The starting design is a helical minibinder of 88 residues, modelled against the ribonuclease VapC from Devosia.

Target sequence: MIGVDTNVLVRVFVDEAPEQTSAALHLLSGLSQDNPAFVGTIVLIELAWVLKRSYGFDDNAILAAVDSLLESANIEIEHADMVQAAVSTAHEHGSDLADSLIALSAVAAGASKVVTFDKNAAKRIAGMELLA

Starting design: MSSRRRRREDEVRRLFQMSMMKAMLEQLEELLEEHGDILDEELFEEVEELIEELEEAIENGDPSNYKELFKAFQKIMSEFEELLEEQQ

This is the structural model for those sequences.
């Protein structure tokens, strides 16, 4: 099992550097369910931020990218069940992946709620409350 | 090296790039639906043209033009963002 950094995943989804894209695809195609690439939750959050801020993708496009990673037998996602739940929650409420992961990871740790100054997150995400 | 490895590389590419083409299409369709009235004629035509190209690539299951489609997408999103700034 090998870990992959955010920039390797960016090259998979963004074909700006053909040699790096080819190298990333070659790496992933040589892996298997028995010897997968590991993708941590920190990497997923950074990927989401890069795709949105650097490449103009909206929240739904980012969720589609993460879904494709979850579908890949060659990729092991840290806390995959929680990530899948966060993707589903983000789709249902029109919220971003990071806020959904924050809420779900807090609940998994036994938190009763998450407080935020973000009015949209508090409105859209179950378990988040506005700190007025 | 082997044709099996190249076939696996193509499968991985299709999984990720087809997903992104569908996401780009959906994002552009929403852009037209919500903001089509503020687009100038040139940008409106560029969006419609890219939508048609994405629809064809998706229908054919063919990501071979992904690099060019993505480049066009970035150009459109950059121009659209400039228009939104001018509306404020």
């Amino acid at each position: 099992m090998i870990g992959v950094d955010t920039n390797v995943l960016v090259r998979v989804f963004v074909d700006e550097a053909p040699e790096q894209t080819s190298a990333a695809l070659h790496l992933l195609s040589g892996l298997s369910q028995d010897n997968p690439a590991f993708v941590g939750t920190i990497v997923l959050i950074e990927l989401a931020w890069v795709l949105k801020r650097s490449y103009g993708f909206d929240d739904n496009a980012i969720l589609a990218a993460v879904d494709s990673l979850l579908e890949s037998a060659n990729i092991e996602i840290e806390h995959a069940d929680m990530v899948q739940a966060a993707v589903s929650t983000a789709h249902e409420h029109g919220s971003d992946l990071a806020d959904s992961l924050i809420a779900l990871s807090a609940v998994a740790a036994g938190a009763s709620k998450v407080v935020t100054f973000d009015k949209n997150a508090a409105k859209r995400i179950a378990g988040m409350e506005l700190l007025a | 090296m082997s044709s099996r490895r190249r076939r696996r590389e193509d499968e991985v590419r299709r999984l990720f790039q087809m997903s992104m083409m569908k996401a780009m299409l959906e994002q552009l369709e929403e852009l037209l639906e919500e903001h089509g009235d503020i687009l100038d004629e040139e940008l409106f035509e560029e969006v419609e043209e890219l939508i048609e190209e994405l629809e064809e690539a998706i229908e054919n299951g063919d990501p071979s033009n992904y690099k060019e489609l993505f480049k066009a997408f970035q150009k459109i999103m950059s121009e659209f963002e400039e228009l939104l700034e001018e509306q404020q």

The binder's first helix lies across the target, with Phe16 and Met20 against a hydrophobic patch around target Phe13 and polar residues toward either end. Its third helix adds Tyr66, Phe70 and Phe73 alongside. All structures and effects here come from computation, not from experiment. Every mutation is made in the binder, starting from the best design so far, called the parent sequence.

Quick sanity check on Arg13 to Trp with Gln27 to Arg: predicted gain, loss, or wash?

Result: A large loss, with no reliable binding pose. In the parent sequence, Arg13 forms a salt bridge with target Asp15, and Gln27 hydrogen-bonds to the backbone of target Gly56 and Asp58. Tryptophan cannot supply the charge, and arginine may overreach the loop.

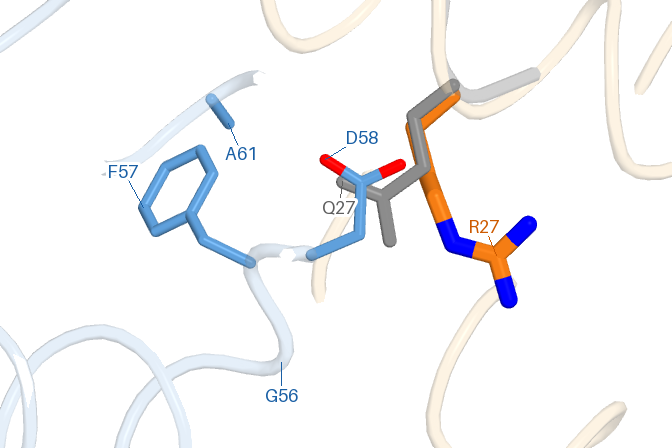
Gln27 to Arg, overlaid on the parent pose near target Gly56, Phe57 and Asp58, with the old side chain gray, the new one orange and target residues blue. Here and below, any dashes link polar atoms that lie close in one sampled model; the text follows the consensus of the predictions, so the two can differ.

Do Arg13 to Lys and Leu15 to Phe make the modelled association less stable?

Result: Yes, much less stable. Lys13 still touches target Leu25 but loses the salt bridge to target Asp15, despite keeping a positive charge. Phe15 meets target Ser68 instead of Ser72. Elsewhere, binder Ser19 and Lys67 lose their contacts, and either mutation could be responsible.

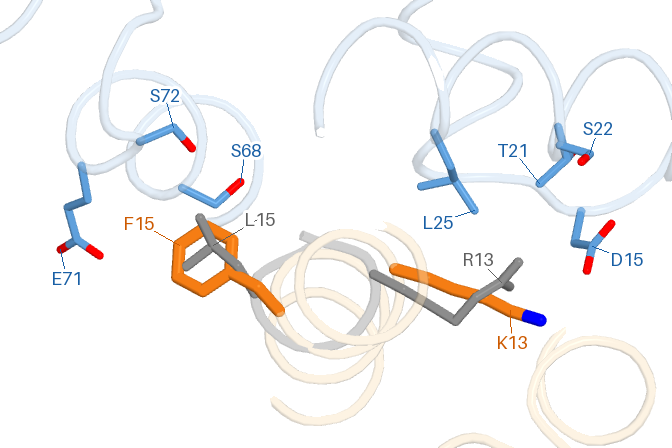
Arg13 to Lys and Leu15 to Phe near target Asp15, Leu25, Ser68 and Ser72.

Should Glu9 to Met be considered a predicted downgrade from the parent sequence?

Result: Yes, a large downgrade. Methionine stays against target His26 and Ser29 and also reaches Leu25, but glutamate's hydrogen bond to His26 is gone. This mutation acts alone, suggesting that extra hydrophobic contact is a poor exchange for an acidic side chain here.

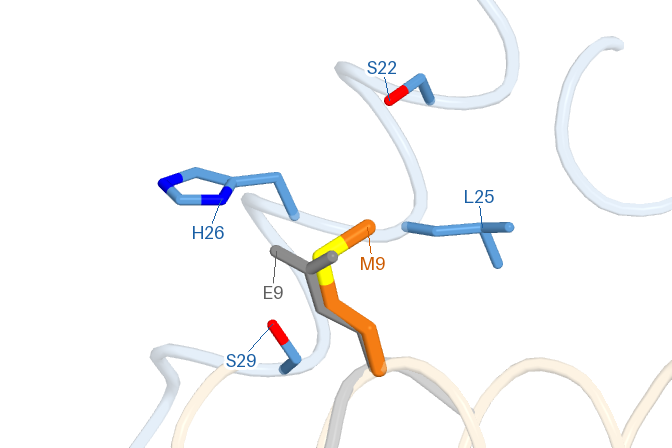
Glu9 to Met beside target Leu25, His26 and Ser29.

A quick check on Met20 to Leu with Phe73 to Tyr: computed gain, loss, or wash?

Result: A large loss, and the binder has no dependable placement. Met20 normally nestles among target Phe13, Phe57 and Ala65, with Phe73 also against Phe57. Both swaps look conservative, but a branched chain or an added hydroxyl may fit this hydrophobic cluster poorly.

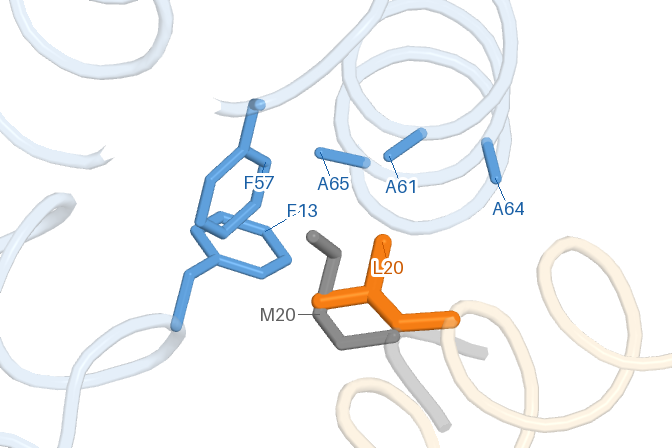
Met20 to Leu near target Phe13, Phe57 and Ala65.

Do Met24 to Phe and Gln74 to Asn destabilize the predicted complex?

Result: Yes, greatly, leaving the pose uncertain. In the parent sequence, Met24 rests on target Phe57 and Gln74 on target Tyr55. A rigid ring might crowd the first contact, while the shorter asparagine might fall short of the second.

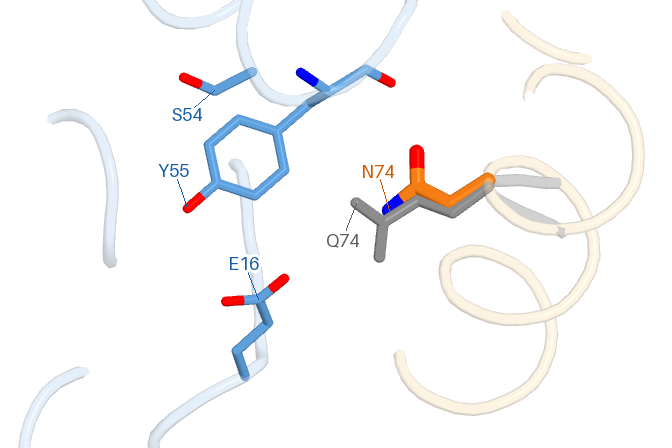
Gln74 to Asn, overlaid on the parent pose near target Ser54 and Tyr55.

We would like to know whether Met20 to Tyr with Gln74 to His is a predicted downgrade.

Result: Yes, a severe one, with no trustworthy pose. Rings replace flexible chains at the contacts with target Phe13 and Phe57 (position 20) and Tyr55 (position 74). Tyrosine may be too bulky for methionine's space, though its effect is not isolated.

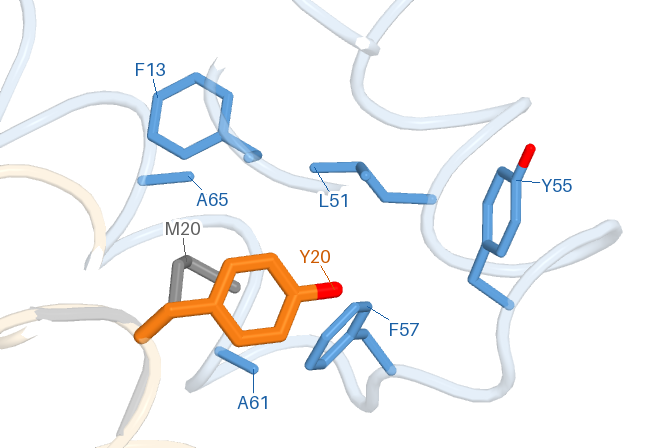
Met20 to Tyr, overlaid on the parent pose among target Phe13, Tyr55, Phe57 and Ala65.

Met20 to Val with Gln27 to Asn: predicted gain, loss, or wash?

Result: A large loss, and the model cannot settle on a pose. Both side chains become shorter. Valine probably underfills the space beside target Phe13, and asparagine, despite keeping the amide, may not reach the backbone of target Gly56 and Asp58.

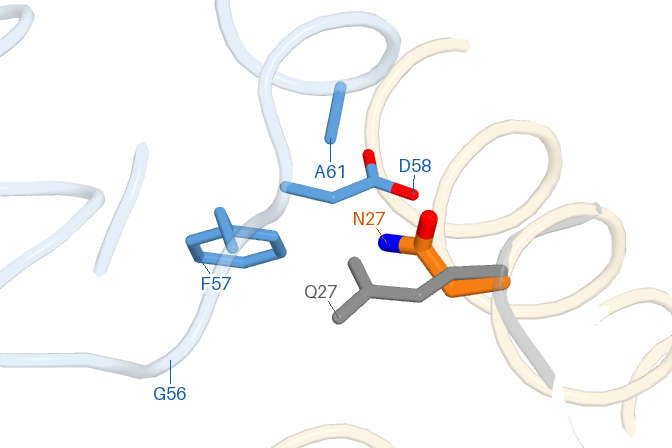
Gln27 to Asn, overlaid on the parent pose near target Gly56, Phe57 and Asp58.

Do Tyr66 to Ile and Phe73 to Met make the computed association less stable?

Result: Yes, far less stable, with no convincing pose. Tyr66 lies against target Phe13 and Asp15 and hydrogen-bonds to the Phe13 backbone, which an isoleucine side chain cannot do. Position 73 simultaneously gives up its ring beside target Phe57.

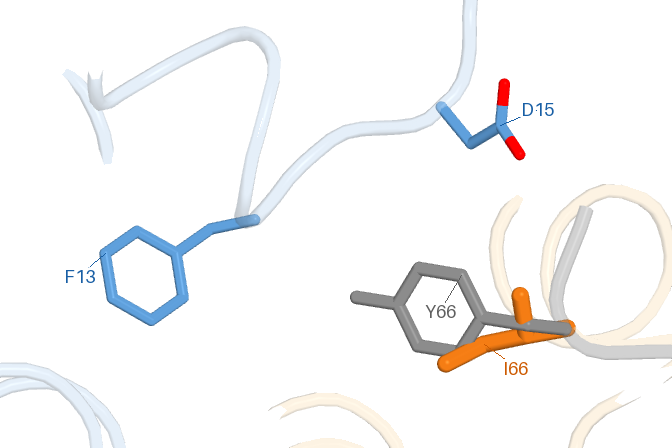
Tyr66 to Ile, overlaid on the parent pose beside target Phe13 and Asp15.

Is Glu30 to Asp with Gln74 to Leu expected to be a downgrade?

Result: Yes, a large one, and the placement is unreliable. Glu30 sits near the like-charged target Asp58, and aspartate keeps that charge. Leucine removes the amide beside target Tyr55. The parent's contacts do not readily explain so large a drop.

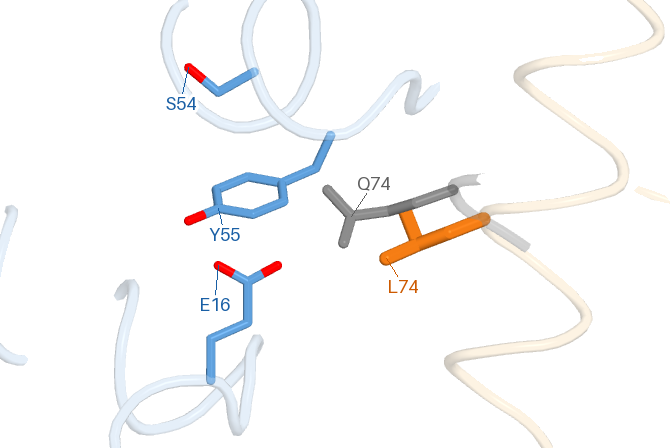
Gln74 to Leu near target Glu16, Ser54 and Tyr55.

Quick sanity check on Arg8 to Ala with Met20 to Arg: modelled gain, loss, or wash?

Result: A large loss, without a credible pose. Arg8 only grazes target Ser29, so suspicion falls on position 20. Burying a charge between target Phe13 and Phe57 should be costly.

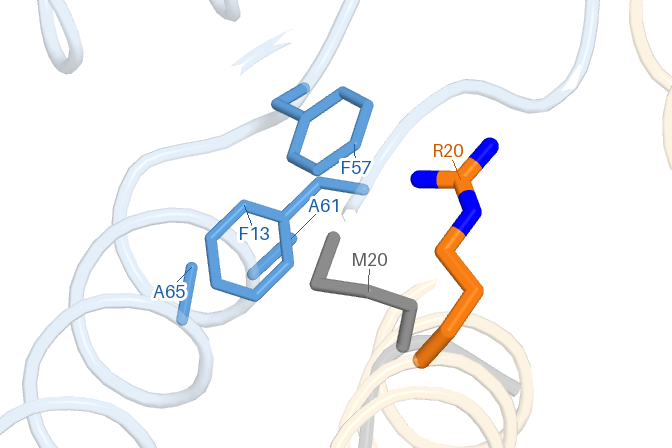
Met20 to Arg among target Phe13, Phe57, Ala61 and Ala65.

Do Phe16 to Leu and Gln17 to Leu weaken the predicted association?

Result: Yes, sharply, and the pose becomes doubtful. Phe16 spans target Val12, Phe13, Ser68 and Leu69, a surface that leucine probably covers less well. Gln17 only brushes target Val12 and Asp15, but leucine removes its capacity for side-chain hydrogen bonds.

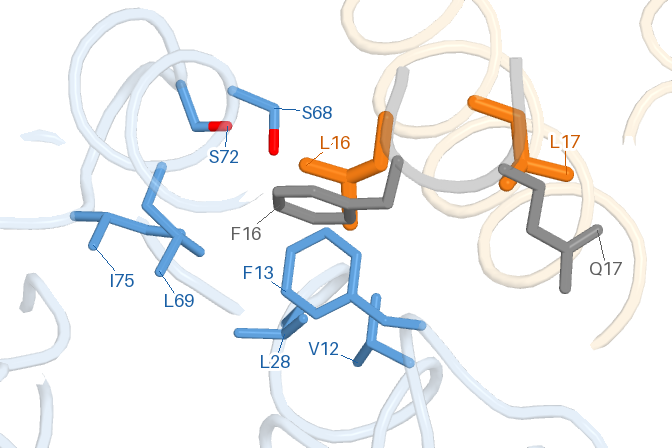
Phe16 to Leu and Gln17 to Leu near target Val12, Phe13, Ser68 and Leu69.

Should Glu9 to Gln with Gln74 to Pro count as a predicted downgrade?

Result: Yes, a large downgrade, with no firm placement. Glutamine keeps glutamate's shape beside target His26 but drops its charge. Proline may disturb the third helix where it meets target Tyr55.

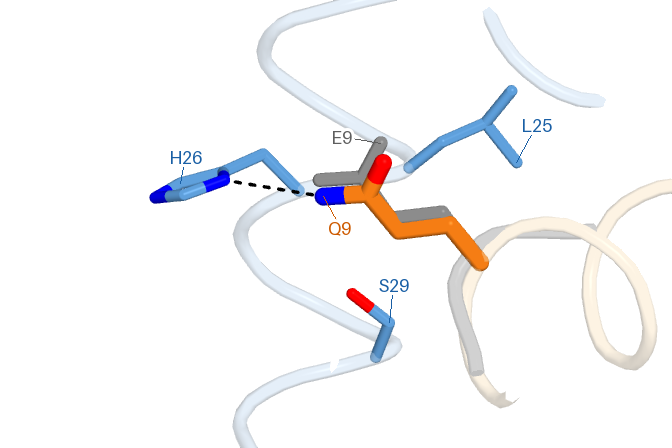
Glu9 to Gln beside target Leu25, His26 and Ser29.

A quick check on Ser19 to Pro: predicted gain, loss, or wash?

Result: A gain, and Pro19 joins the parent sequence. Serine's hydrogen bond to the backbone of target Ala64 disappears, and proline makes only glancing contact with target Ala64 and Ser68. However, binder Phe16 now reaches target Leu28, and Gln17 hydrogen-bonds to the backbone of target Val12. Proline often bends a helix, so it may help by reseating its neighbors.

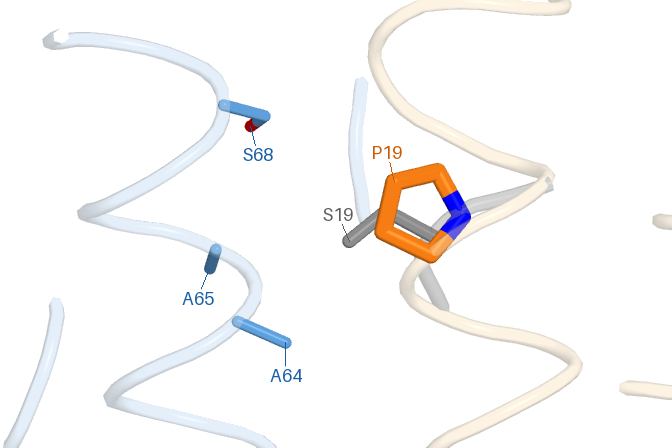
Ser19 to Pro opposite target Ala64, Ala65 and Ser68.

Do Val12 to Leu and Gln27 to Ala make the modelled association less stable?

Result: Yes, much less stable. Leu12 keeps target Leu28 and Ser29 but loses Leu25. Ala27 forfeits the hydrogen bonds to target Gly56 and Asp58, and binder Phe73 leaves target Phe57. New hydrogen bonds from binder Arg5 to target His26 and Ser29 apparently cannot compensate.

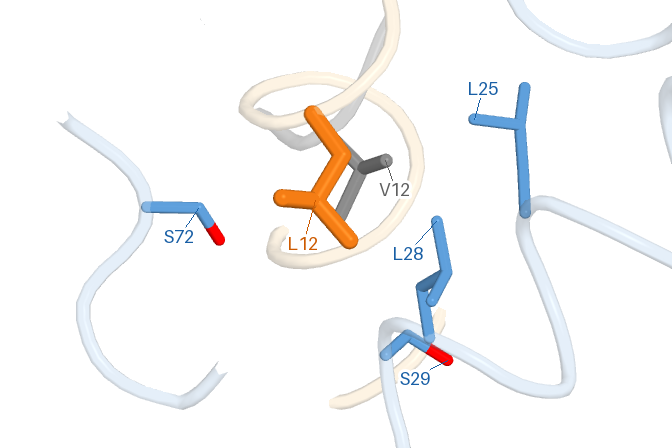
Val12 to Leu near target Leu25, Leu28 and Ser29.

We would like to know whether Arg5 to Glu with Met24 to Lys is a computed downgrade.

Result: Yes, a downgrade. Glu5 retains little of arginine's contact with target His26. Lys24 still lies against target Phe57, but binder Gln27 and Phe73 both lose that ring. A charge may unsettle this cluster, even as binder Phe16 and Met20 gain contacts elsewhere.

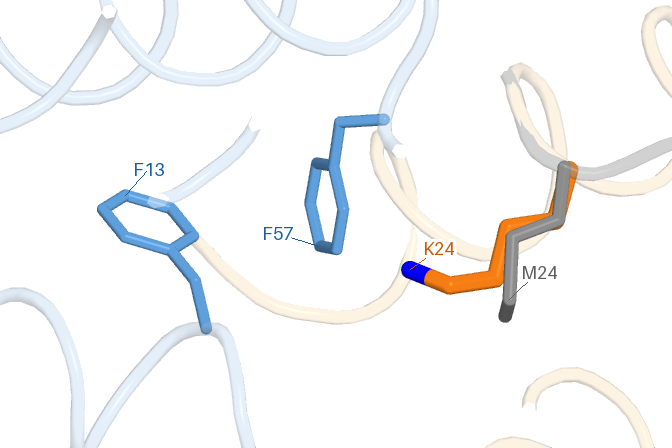
Met24 to Lys beside target Phe13 and Phe57.

Leu15 to Glu with Phe70 to Leu: predicted gain, loss, or wash?

Result: A gain, and both mutations are carried forward. Glu15 keeps leucine's contact with target Ser72 and adds a hydrogen bond, a sensible match for a hydroxyl. Binder Phe16 now touches that serine too. Leu70 retains target Val14 and Phe57 but releases Tyr55. Neither mutation can be credited alone.

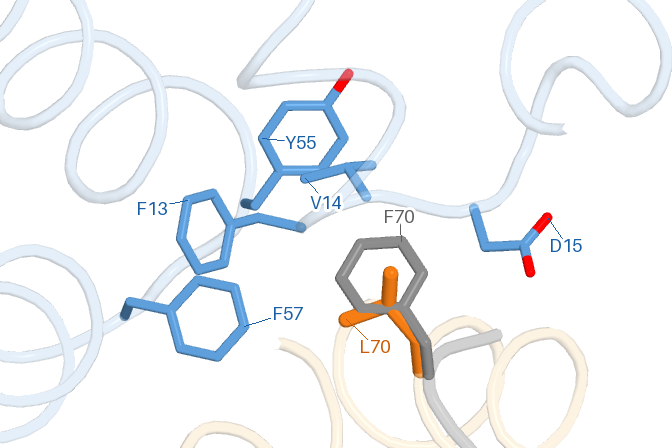
Phe70 to Leu near target Val14, Tyr55 and Phe57.

Do Pro19 to Glu and Leu70 to Ile destabilize the predicted complex?

Result: Yes, greatly. Ile70 touches target Val14 and Phe57 just as leucine does, and Glu19 merely skims target Ser68. Meanwhile, binder Phe16 loses target Leu28 and Met20 loses target Ala61. The Leu28 contact arrived with proline, which hints that its removal matters, though isoleucine may contribute.

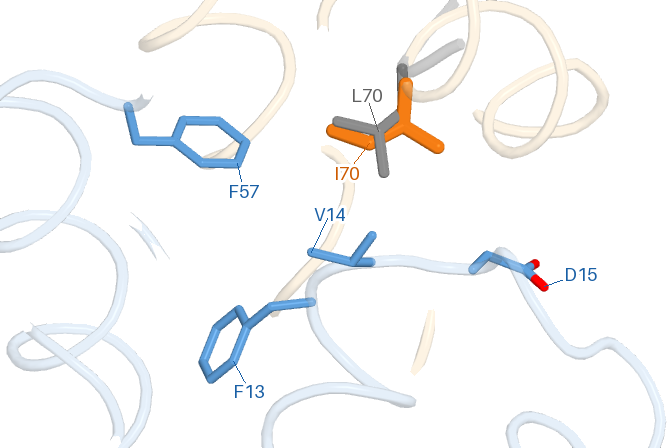
Leu70 to Ile near target Phe13, Val14 and Phe57.

Is Lys67 to Arg with Leu70 to Ala expected to be a downgrade?

Result: No, an upgrade, and both enter the parent sequence. Arg67 keeps lysine's contact with target Asp15 and extends to Pro18. Ala70 gives up target Phe57 and scarcely meets Val14, while binder Gln17 gains a hydrogen bond to target Asp15. Less bulk at position 70 may let nearby polar groups settle, but the mutations are not tested separately.

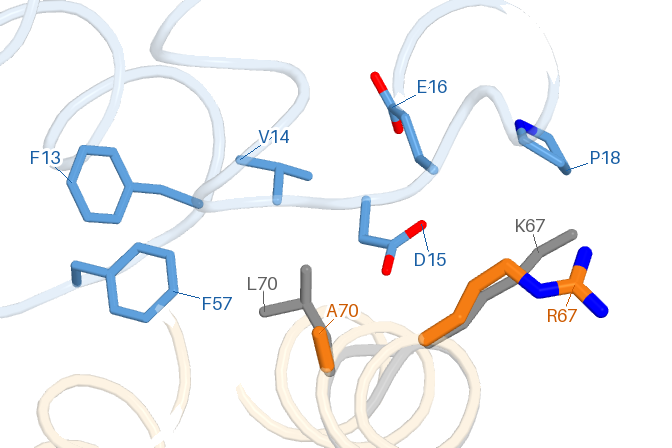
Lys67 to Arg and Leu70 to Ala near target Val14, Asp15, Pro18 and Phe57.

Quick sanity check on Glu9 to Met with Phe73 to Asp: computed gain, loss, or wash?

Result: A large loss. Met9 adds target Ser22 to the Leu25 and His26 contacts. Glu9 has no hydrogen bond to His26 in this parent sequence, so that bond cannot explain this drop. Asp73 makes no lasting target contact, and binder Met24 and Gln27 also leave target Phe57, suggesting that the cluster loosens. Gln27 gains a hydrogen bond to target Asp58 but loses the one to Gly56.

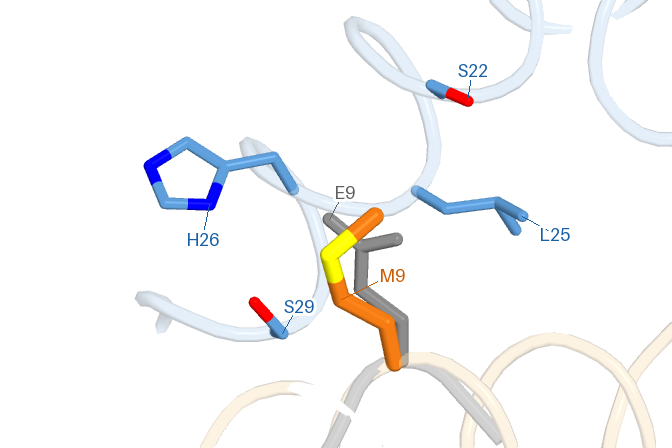
Glu9 to Met beside target Ser22, Leu25 and His26.

The best design overall carries Leu15 to Glu, Ser19 to Pro, Lys67 to Arg and Phe70 to Ala. It is predicted to be far better than the start, with a confidently modelled interface.

Final sequence: MSSRRRRREDEVRREFQMPMMKAMLEQLEELLEEHGDILDEELFEEVEELIEELEEAIENGDPSNYRELAKAFQKIMSEFEELLEEQQ

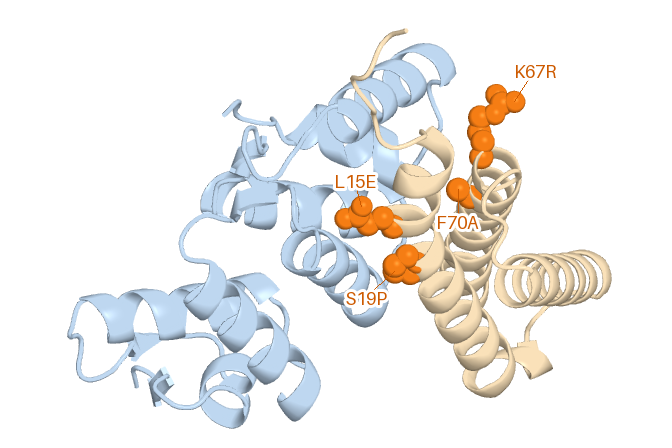
The final complex, with the target pale blue, the binder pale orange and the side chains that differ from the start as orange spheres.

The predictions favor a hydrophobic center with well-placed polar groups around it, although paired mutations leave most individual preferences tentative. The center uses binder Phe16, a broad ring against target Val12, Phe13, Leu28 and Leu69, and flexible Met20 between target Phe13 and Phe57. Binder Met24 and Phe73 complete the cover of Phe57.

Around it, the favored binder keeps Arg13, Gln17 and Arg67 at target Asp15, Tyr66 bonded to the target Phe13 backbone, and Gln27 reaching the target's Gly56 to Asp58 loop. It also has Glu15 at target Ser72, Glu9 near target His26 and Gln74 against target Tyr55. Proline is favored at position 19 despite little direct contact, and alanine suffices at position 70.

The predictions argue against charges in the hydrophobic cluster, methionine at position 9, and changing the reach of Arg13 or Gln27. Every design that replaces Met20 or Gln74 also fares much worse, even when the new side chain looks chemically similar.